Researcher: The target is a nuclear transport factor 2 family protein from Actinomycetota, possibly a single domain of it.
Target sequence: MSLENVDLVKQVLDAYSRRDIEALRALHHADIELDWSASRGSLAAVYRGFEDCLRFYREYYETFESTVVVADCFIDTDDSVVVPNVAYQRGRDGIEVSARSTLVYTVHGGRVARVCLYQNEAAALKAVGLKE
Starting nanobody: QVQLQESGGGLVQPGGSLRLSCAASGTNISINVVGWYRQAPGKERELVASIFGKSILNYAESVEGRFTISRDNVKNTLYLQMNSLKPEDTAMYYCRDFNTGSWGQGTQVTVSS

The two are predicted to dock like this:
Amino acid sequence: MSLENVDLVKQVLDAYSRRDIEALRALHHADIELDWSASRGSLAAVYRGFEDCLRFYREYYETFESTVVVADCFIDTDDSVVVPNVAYQRGRDGIEVSARSTLVYTVHGGRVARVCLYQNEAAALKAVGLKE
Amino acid sequence: QVQLQESGGGLVQPGGSLRLSCAASGTNISINVVGWYRQAPGKERELVASIFGKSILNYAESVEGRFTISRDNVKNTLYLQMNSLKPEDTAMYYCRDFNTGSWGQGTQVTVSS
């Protein structure tokens, strides 16, 4: 149950880094919500439906020569996986940057139903209802 | 075909040092995101360290100050220098190229008195 959710999220990150669109389609619900509203970048918005989510992914791919997300760990909850991570991007001009964030993946029926970006882990953990 | 081959593991006493190597072929580790994971028995694989470009490094808190990730672009080889080793560092260590999703086969590190 929970190990399956972590494995799914690992597959999503891997498919994203490989730019494997068909794998991404298979791993997401058609009705996925991607909440990037907390982002400090130009793509801050909420994206609804896989086609909208795909436009989001393709915008990153067209903007950056390399786009890789490296998870620190995977914090498994009932239906969510919390992923503190570093995103590494290389621009087409060769400039390399990194950004830390925490992603929360909500999983239903073996597919990602929601992804939400948080600027810090504490906010993400609170959002999934974890009590200390 | 991408291949990653780790070496340099072994048995060492607490406080000792080891240097792990990961020889890569079919991929260019000088431009990719590459790193080391470890997996202790019964636990999930965890990120130990990663390197991107010339200057962007990331370390797990548990190893910071003790481990150093580096690479040799001529040999296309990734390294992990492990100093001040502790029993909790005992694990199978894996090299990964994040751009391709490839894993090595692993090399065992055992820290025991």
């Amino acid at each position: 149950m929970s190990l399956e959710n972590v494995d799914l999220v690992k597959q999503v990150l891997d498919a994203y880094s490989r730019r494997d669109i068909e794998a991404l389609r298979a791993l997401h619900h058609a009705d996925i919500e991607l909440d990037w509203s907390a982002s400090r970048g130009s793509l801050a918005a909420v994206y609804r439906g896989f086609e909208d989510c795909l436009r989001f992914y393709r915008e990153y791919y067209e903007t950056f020569e390399s786009t890789v997300v490296v998870a620190d760990c995977f914090i498994d909850t009932d239906d969510s996986v919390v992923v503190p991570n570093v995103a590494y991007q290389r621009g087409r001009d060769g400039i390399e940057v990194s950004a830390r964030s925490t992603l929360v993946y909500t999983v239903h029926g073996g597919r990602v139903a929601r992804v939400c970006l948080y600027q810090n882990e504490a906010a993400a953990l609170k959002a999934v209802g974890l009590k200390e | 075909q991408v291949q990653l081959q780790e070496s340099g593991g072994g048995l060492v006493q607490p406080g000792g040092s080891l240097r792990l190597s990961c020889a890569a072929s079919g991929t260019n580790i000088s431009i990719n995101v590459v790193g080391w994971y470890r997996q202790a028995p019964g636990k999930e694989r965890e990120l130990v360290a990663s390197i991107f470009g010339k200057s962007i490094l990331n370390y797990a808190e548990s190893v910071e100050g003790r481990f150093t990730i580096s690479r040799d672009n001529v040999k296309n080889t990734l390294y992990l220098q492990m100093n001040s080793l502790k029993p909790e560092d005992t694990a199978m260590y894996y090299c990964r190229d994040f751009n391709t999703g490839s894993w090595g086969q692993g090399t065992q590190v055992t820290v025991s008195s």
What is the site like?

Modeller: It is mostly strands, with a neighbouring helix. Numbering runs sequentially along each chain, without an antibody scheme. All structures and outcomes here are computed predictions, untested by experiment.

The target's Val68, Val70 and Tyr88 meet the binder's Val33, Leu47, Phe52, Ile56 and Phe98. The binder's Ser50 hydrogen-bonds to Tyr88, and its Arg96 and Glu44 form salt bridges with the target's Asp14 and Lys10. Mutations are always in the binder, made on the template, meaning the best design so far.

Researcher: What is your verdict on F52R in CDR2: a help, a hindrance or neither?

Modeller: A large predicted hindrance. Phe52 lies against the target's Tyr88, Gln89, Arg90 and Glu96, but with arginine no reliable complex emerges. A long, positive side chain may fit poorly beside Arg90.

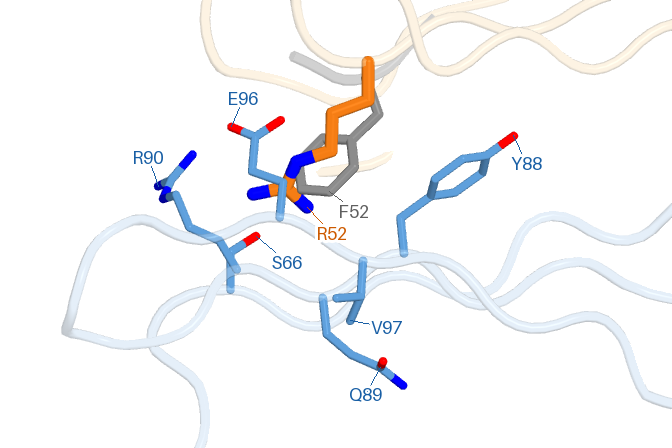
F52R near the target's Tyr88, Arg90 and Glu96, with the old side chain gray, the new one orange and target residues blue. Here and below, any dashes link polar atoms that lie close in one sampled model; the discussion ignores those that don't recur across predictions.

Researcher: True or false: I31R in CDR1 with N58D in CDR2 weakens binding.

Modeller: False, predicted binding strengthens, and this becomes the template. Arg31 keeps the backbone hydrogen bond to the target's Arg90, despite their like charges, and adds a salt bridge to Glu65. Asn58 only grazed the target, whereas Asp58 pairs with its Arg100, though near the acidic Asp72. The binder's Tyr37 also gains a hydrogen bond to the target's Ala71 backbone. Either mutation could be responsible.

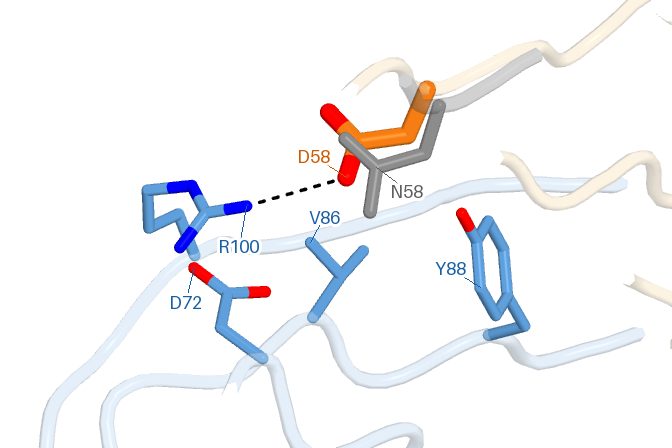
N58D with the target's Asp72, Val86, Tyr88 and Arg100.

Researcher: Good or bad for binding: R96Y with F98L, both in CDR3?

Modeller: Very bad, as modelled, with no dependable docking. Arg96 only brushes the target's Asp14 in this template, while Phe98 covers its Val68 and Val70. Leucine may cover them less well, but tyrosine's share is unknown.

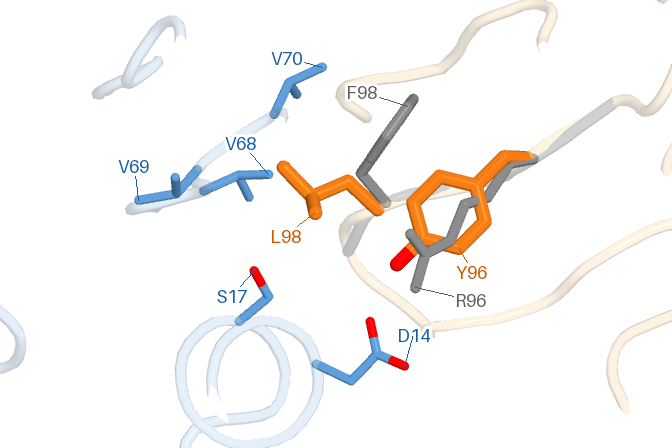
F98L and R96Y, overlaid on the template's pose, near the target's Asp14, Val68 and Val70.

Researcher: Is F52L with F98E a gain or a loss?

Modeller: A heavy predicted loss, leaving no trustworthy pose. Both aromatic contacts are replaced. Putting glutamate against the target's Val68 and Val70 would bury a charge, a plausible cause, though not an isolated one.

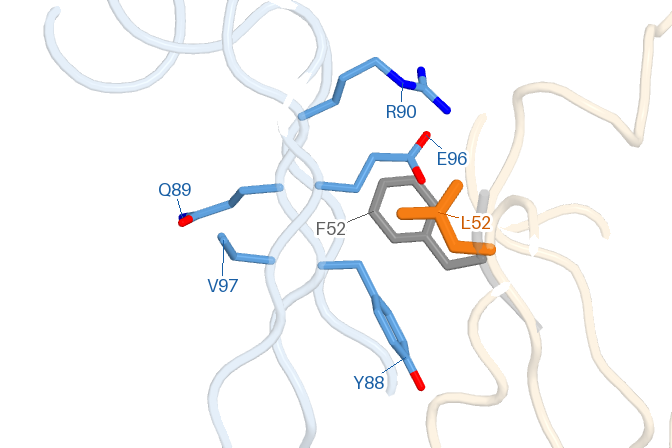
F52L, overlaid on the template's pose, near the target's Tyr88, Arg90 and Glu96.

Researcher: Would S50E with G53R, in CDR2, make a stronger or weaker candidate?

Modeller: Much weaker, the prediction suggests, and its placement is uncertain. Ser50 hydrogen-bonds to the target's Tyr88, and Gly53 just reaches its Glu96. Large charged replacements may crowd the interface or distort the loop.

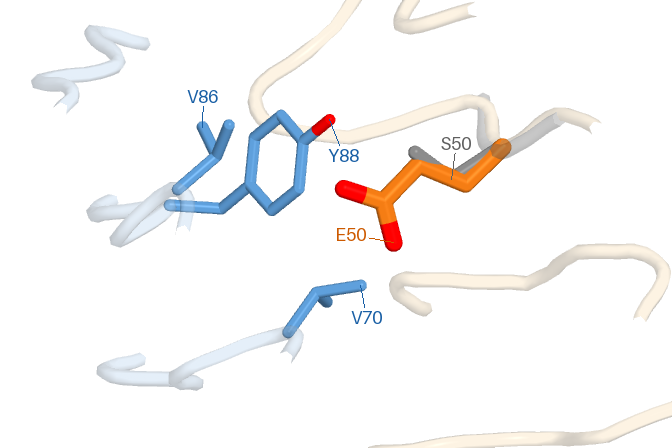
S50E, overlaid on the template's pose, near the target's Val70, Val86 and Tyr88.

Researcher: Would K54R in CDR2 with N99H in CDR3 bind more weakly or strongly than the template?

Modeller: Probably neither; predicted binding is roughly equal, so the template stays. Arg54 keeps the backbone hydrogen bond to the target's Glu96. His99 preserves the bond to its Ser66 and adds contact with Val68, without evident benefit.

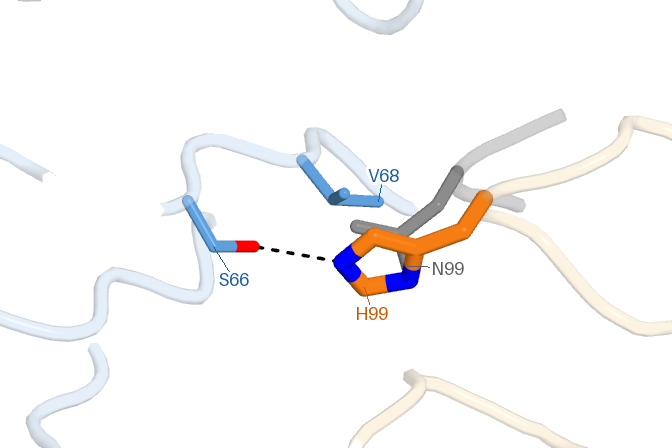
N99H with the target's Ser66 and Val68.

Researcher: Is S50F with G53Y a help, a hindrance or neither?

Modeller: A severe predicted hindrance, without a settled binding arrangement. Phenylalanine cannot make serine's hydrogen bond to the target's Tyr88, and tyrosine adds bulk near its Glu96. Charged and aromatic pairs both fare badly, suggesting at least one position needs to stay small.

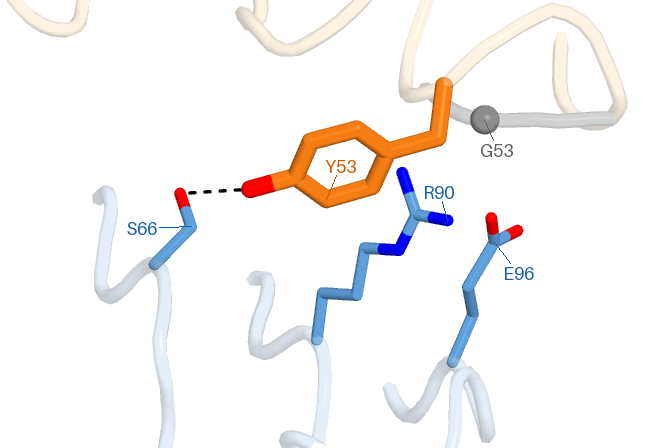
G53Y near the target's Ser66, Arg90 and Glu96.

Researcher: True or false: K54N with I56P, in CDR2, weakens binding.

Modeller: True, predicted binding drops sharply and the pose becomes unreliable. Lys54 bonds through its backbone to the target's Glu96, and Ile56 rests against its Tyr88, Glu96 and Val97. Proline could disrupt that fit by constraining the backbone, though asparagine may contribute.

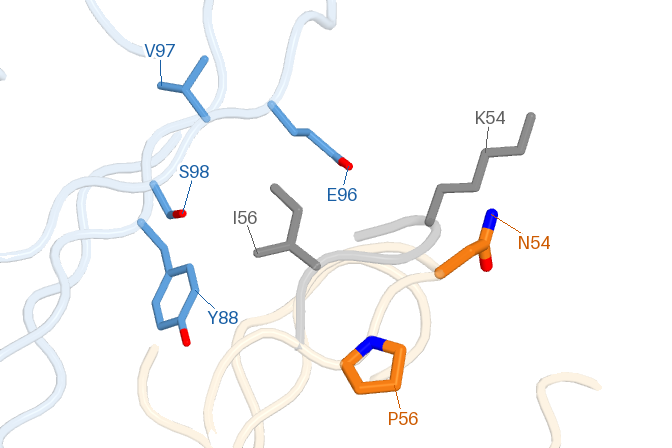
I56P and K54N, overlaid on the template's pose, near the target's Tyr88, Glu96 and Val97.

Researcher: Good or bad for binding: I56L alone?

Modeller: Good, by prediction, and it becomes the template. Leucine meets the same target residues, Tyr88, Glu96 and Val97, so its different branching perhaps fits better. The binder's Asp58 gains contact with the target's Val86, while its Asn99 loses the bond to Ser66.

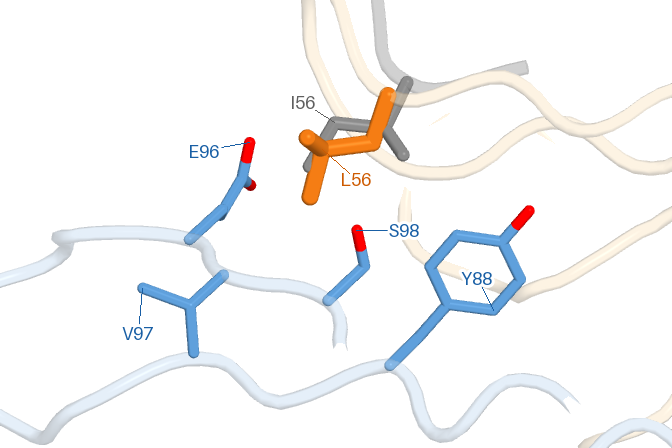
I56L with the target's Tyr88, Glu96, Val97 and Ser98.

Researcher: Is L57G, next door in CDR2, a gain or a loss?

Modeller: A large predicted loss. Leu57 scarcely meets the target's Tyr88, and glycine makes no lasting contact. The binder's Asp58 and Asn99 gain hydrogen bonds, but its framework Tyr37 and Leu47 lose their hold on the target's Ala71 and Asp72. Leu57 may therefore support the binder's shape.

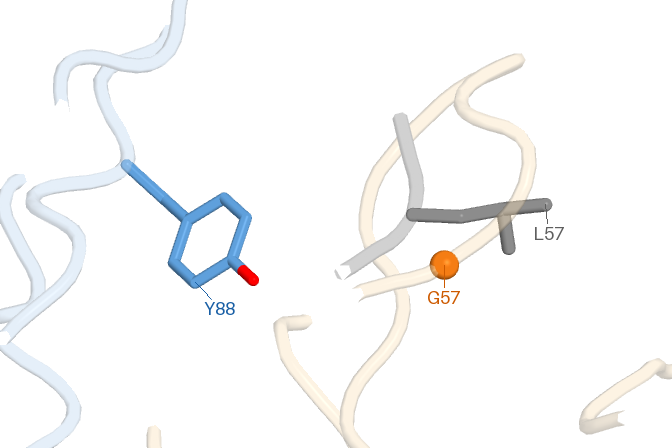
L57G near the target's Tyr88.

Researcher: Would K54S with G101L in CDR3 make a stronger or weaker candidate?

Modeller: Stronger, as modelled, and both join the template. Ser54 gives up the backbone bond to the target's Glu96. Gly101 hardly reached the target's Asp14, whereas leucine leans against Asp14 and Arg18 on the helix. That added surface is a plausible explanation, but the mutations are not separated.

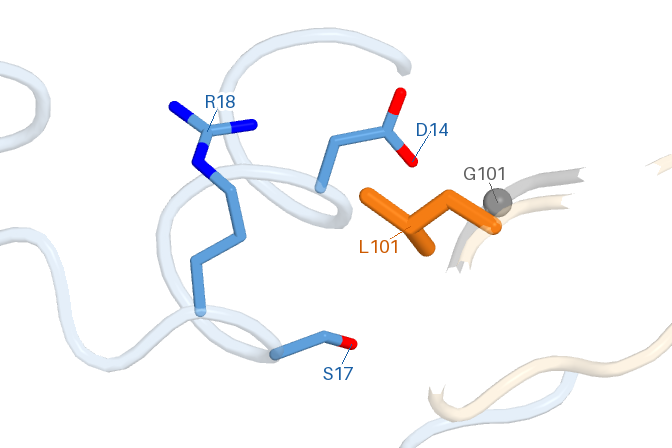
G101L with the target's Asp14, Ser17 and Arg18.

Researcher: Would I51T with F52G, in CDR2, bind more weakly or strongly than the template?

Modeller: About equally, the prediction says, so the template stays. Position 51 remains marginal to the target's Tyr88, and Gly52 loses most of the ring's contacts. New backbone hydrogen bonds, from the binder's Ser50 to Tyr88 and Ser54 to Glu96, may compensate. The ring is dispensable here, so its removal alone may not explain F52R.

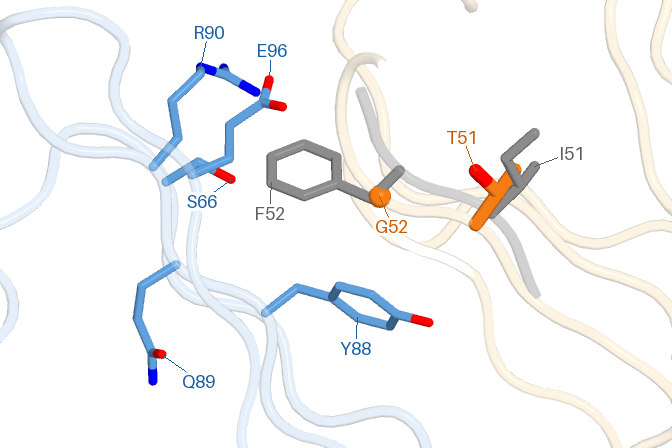
F52G and I51T near the target's Tyr88, Arg90 and Glu96.

Researcher: Your verdict on R31E: a help, a hindrance or neither?

Modeller: Neither, in the prediction, and it is not kept. Glutamate retains the backbone bond to the target's Arg90 and turns a like-charge pairing into a salt bridge, while the binder's Phe52 loses contact with Gln89. Solvent exposure may make the bridge worth little.

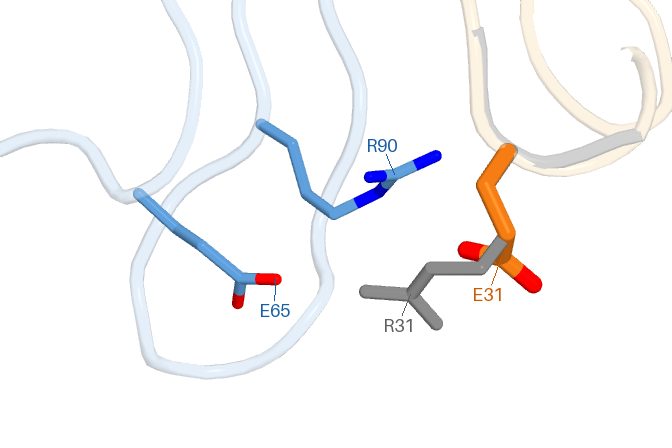
R31E with the target's Glu65 and Arg90.

Researcher: True or false: V33I in CDR1 with L56G weakens binding.

Modeller: True, predicted binding falls steeply, with no convincing complex. Val33 sits against the target's Val68 and Tyr88, where isoleucine might crowd. Glycine removes the side chain covering its Tyr88, Glu96 and Val97. Either could be costly.

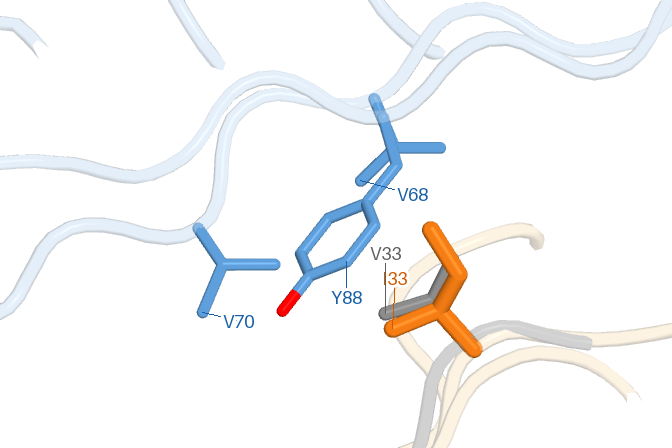
V33I near the target's Val68, Val70 and Tyr88.

Researcher: Good or bad for binding: L57N with D58K?

Modeller: Very bad, by prediction. Asn57 makes no stable target contact. Lys58 still meets the target's Val86 but loses the Arg100 salt bridge, and a bridge from the binder's Arg31 to Glu65 does not make up for it. Since replacing Leu57 alone is also costly, charge reversal cannot take all the blame.

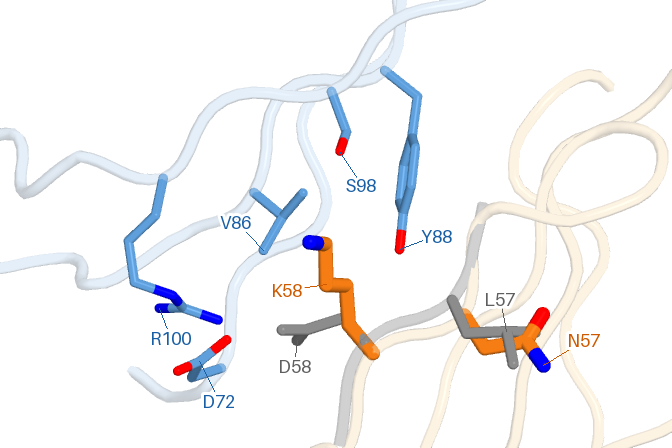
D58K and L57N near the target's Asp72, Val86 and Arg100.

Researcher: Is R31D a gain or a loss?

Modeller: Seemingly a wash for predicted binding, so Arg31 stays. Aspartate loses the backbone bond and only skims the target's Arg90. Neither that bond nor this position's charge appears decisive.

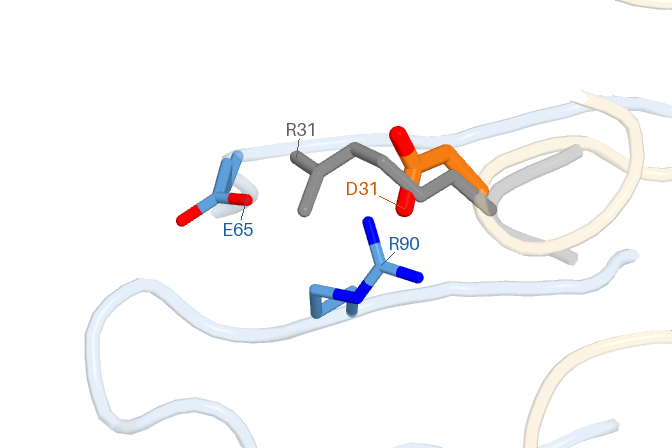
R31D with the target's Glu65 and Arg90.

Researcher: Would L56A with D58G make a stronger or weaker candidate?

Modeller: Weaker, as modelled. Neither shortened residue keeps a steady contact, giving up the target's Tyr88 patch and Arg100 bridge. The binder's Tyr37, Leu47 and Ser50 also lose hydrogen bonds. Its Phe52 now reaches the target's Val70 and Val86, and its Arg31 pairs with Glu65, suggesting a shifted pose.

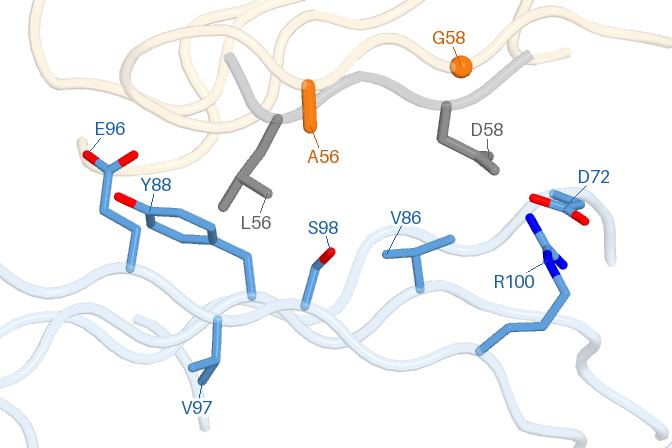
L56A and D58G near the target's Tyr88, Val97 and Arg100.

Researcher: Would R31Y with R96H bind more weakly or strongly than the template?

Modeller: More weakly, the prediction indicates. Tyr31 keeps the backbone bond and lies against the target's Arg90, but His96 loses arginine's salt bridge to Asp14. The binder's Tyr37 and Leu47 also release the target's Ala71 and Asp72. Given position 31's tolerance, I suspect R96H, without proof.

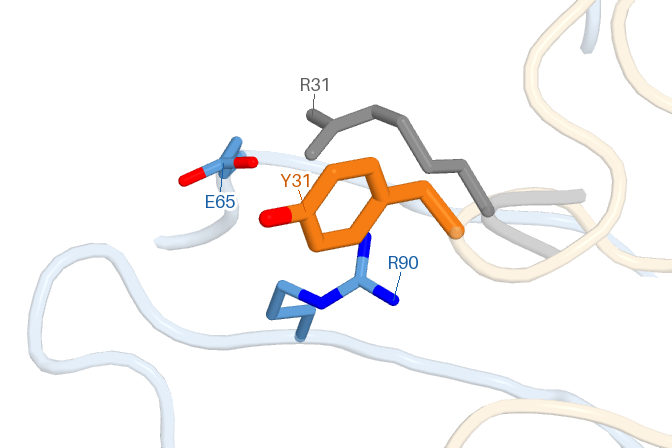
R31Y with the target's Glu65 and Arg90.

Researcher: Which design is best overall?

Modeller: The one carrying I31R, K54S, I56L, N58D and G101L. Its predicted binding is far better than the start's, with a confidently modelled interface.
Final sequence: QVQLQESGGGLVQPGGSLRLSCAASGTNISRNVVGWYRQAPGKERELVASIFGSSLLDYAESVEGRFTISRDNVKNTLYLQMNSLKPEDTAMYYCRDFNTLSWGQGTQVTVSS

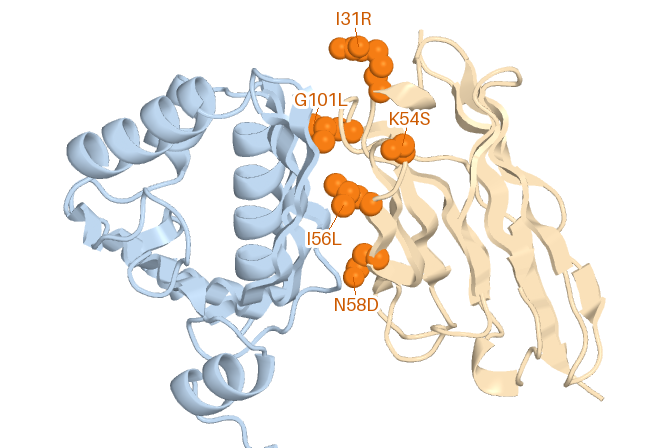
The final complex, with the target pale blue, the binder pale orange and side chains that differ from the start as orange spheres.

Researcher: What does this target want from a binder?

Modeller: The predictions favor hydrophobic cover over the target's Val68, Val70 and Tyr88, supplied by the binder's Val33, Phe98 and Leu56, with leucine preferred over isoleucine at 56. Around that, they favor an acid at binder position 58 facing the target's Arg100, arginine at 96 facing Asp14, and leucine at 101 against the helix, although these preferences come from paired mutations.

They also favor keeping the binder's Leu57, small residues at 50 and 53, and the framework Tyr37 and Leu47 against the target's Ala71 and Asp72. Binder position 31 accepts either charge, and 52 accepts phenylalanine or, alongside Thr51, glycine. The clearest things to avoid are arginine at 52 and glycine at 57. Paired mutations also warn against shrinking 56, putting proline there, or placing a charge at 98.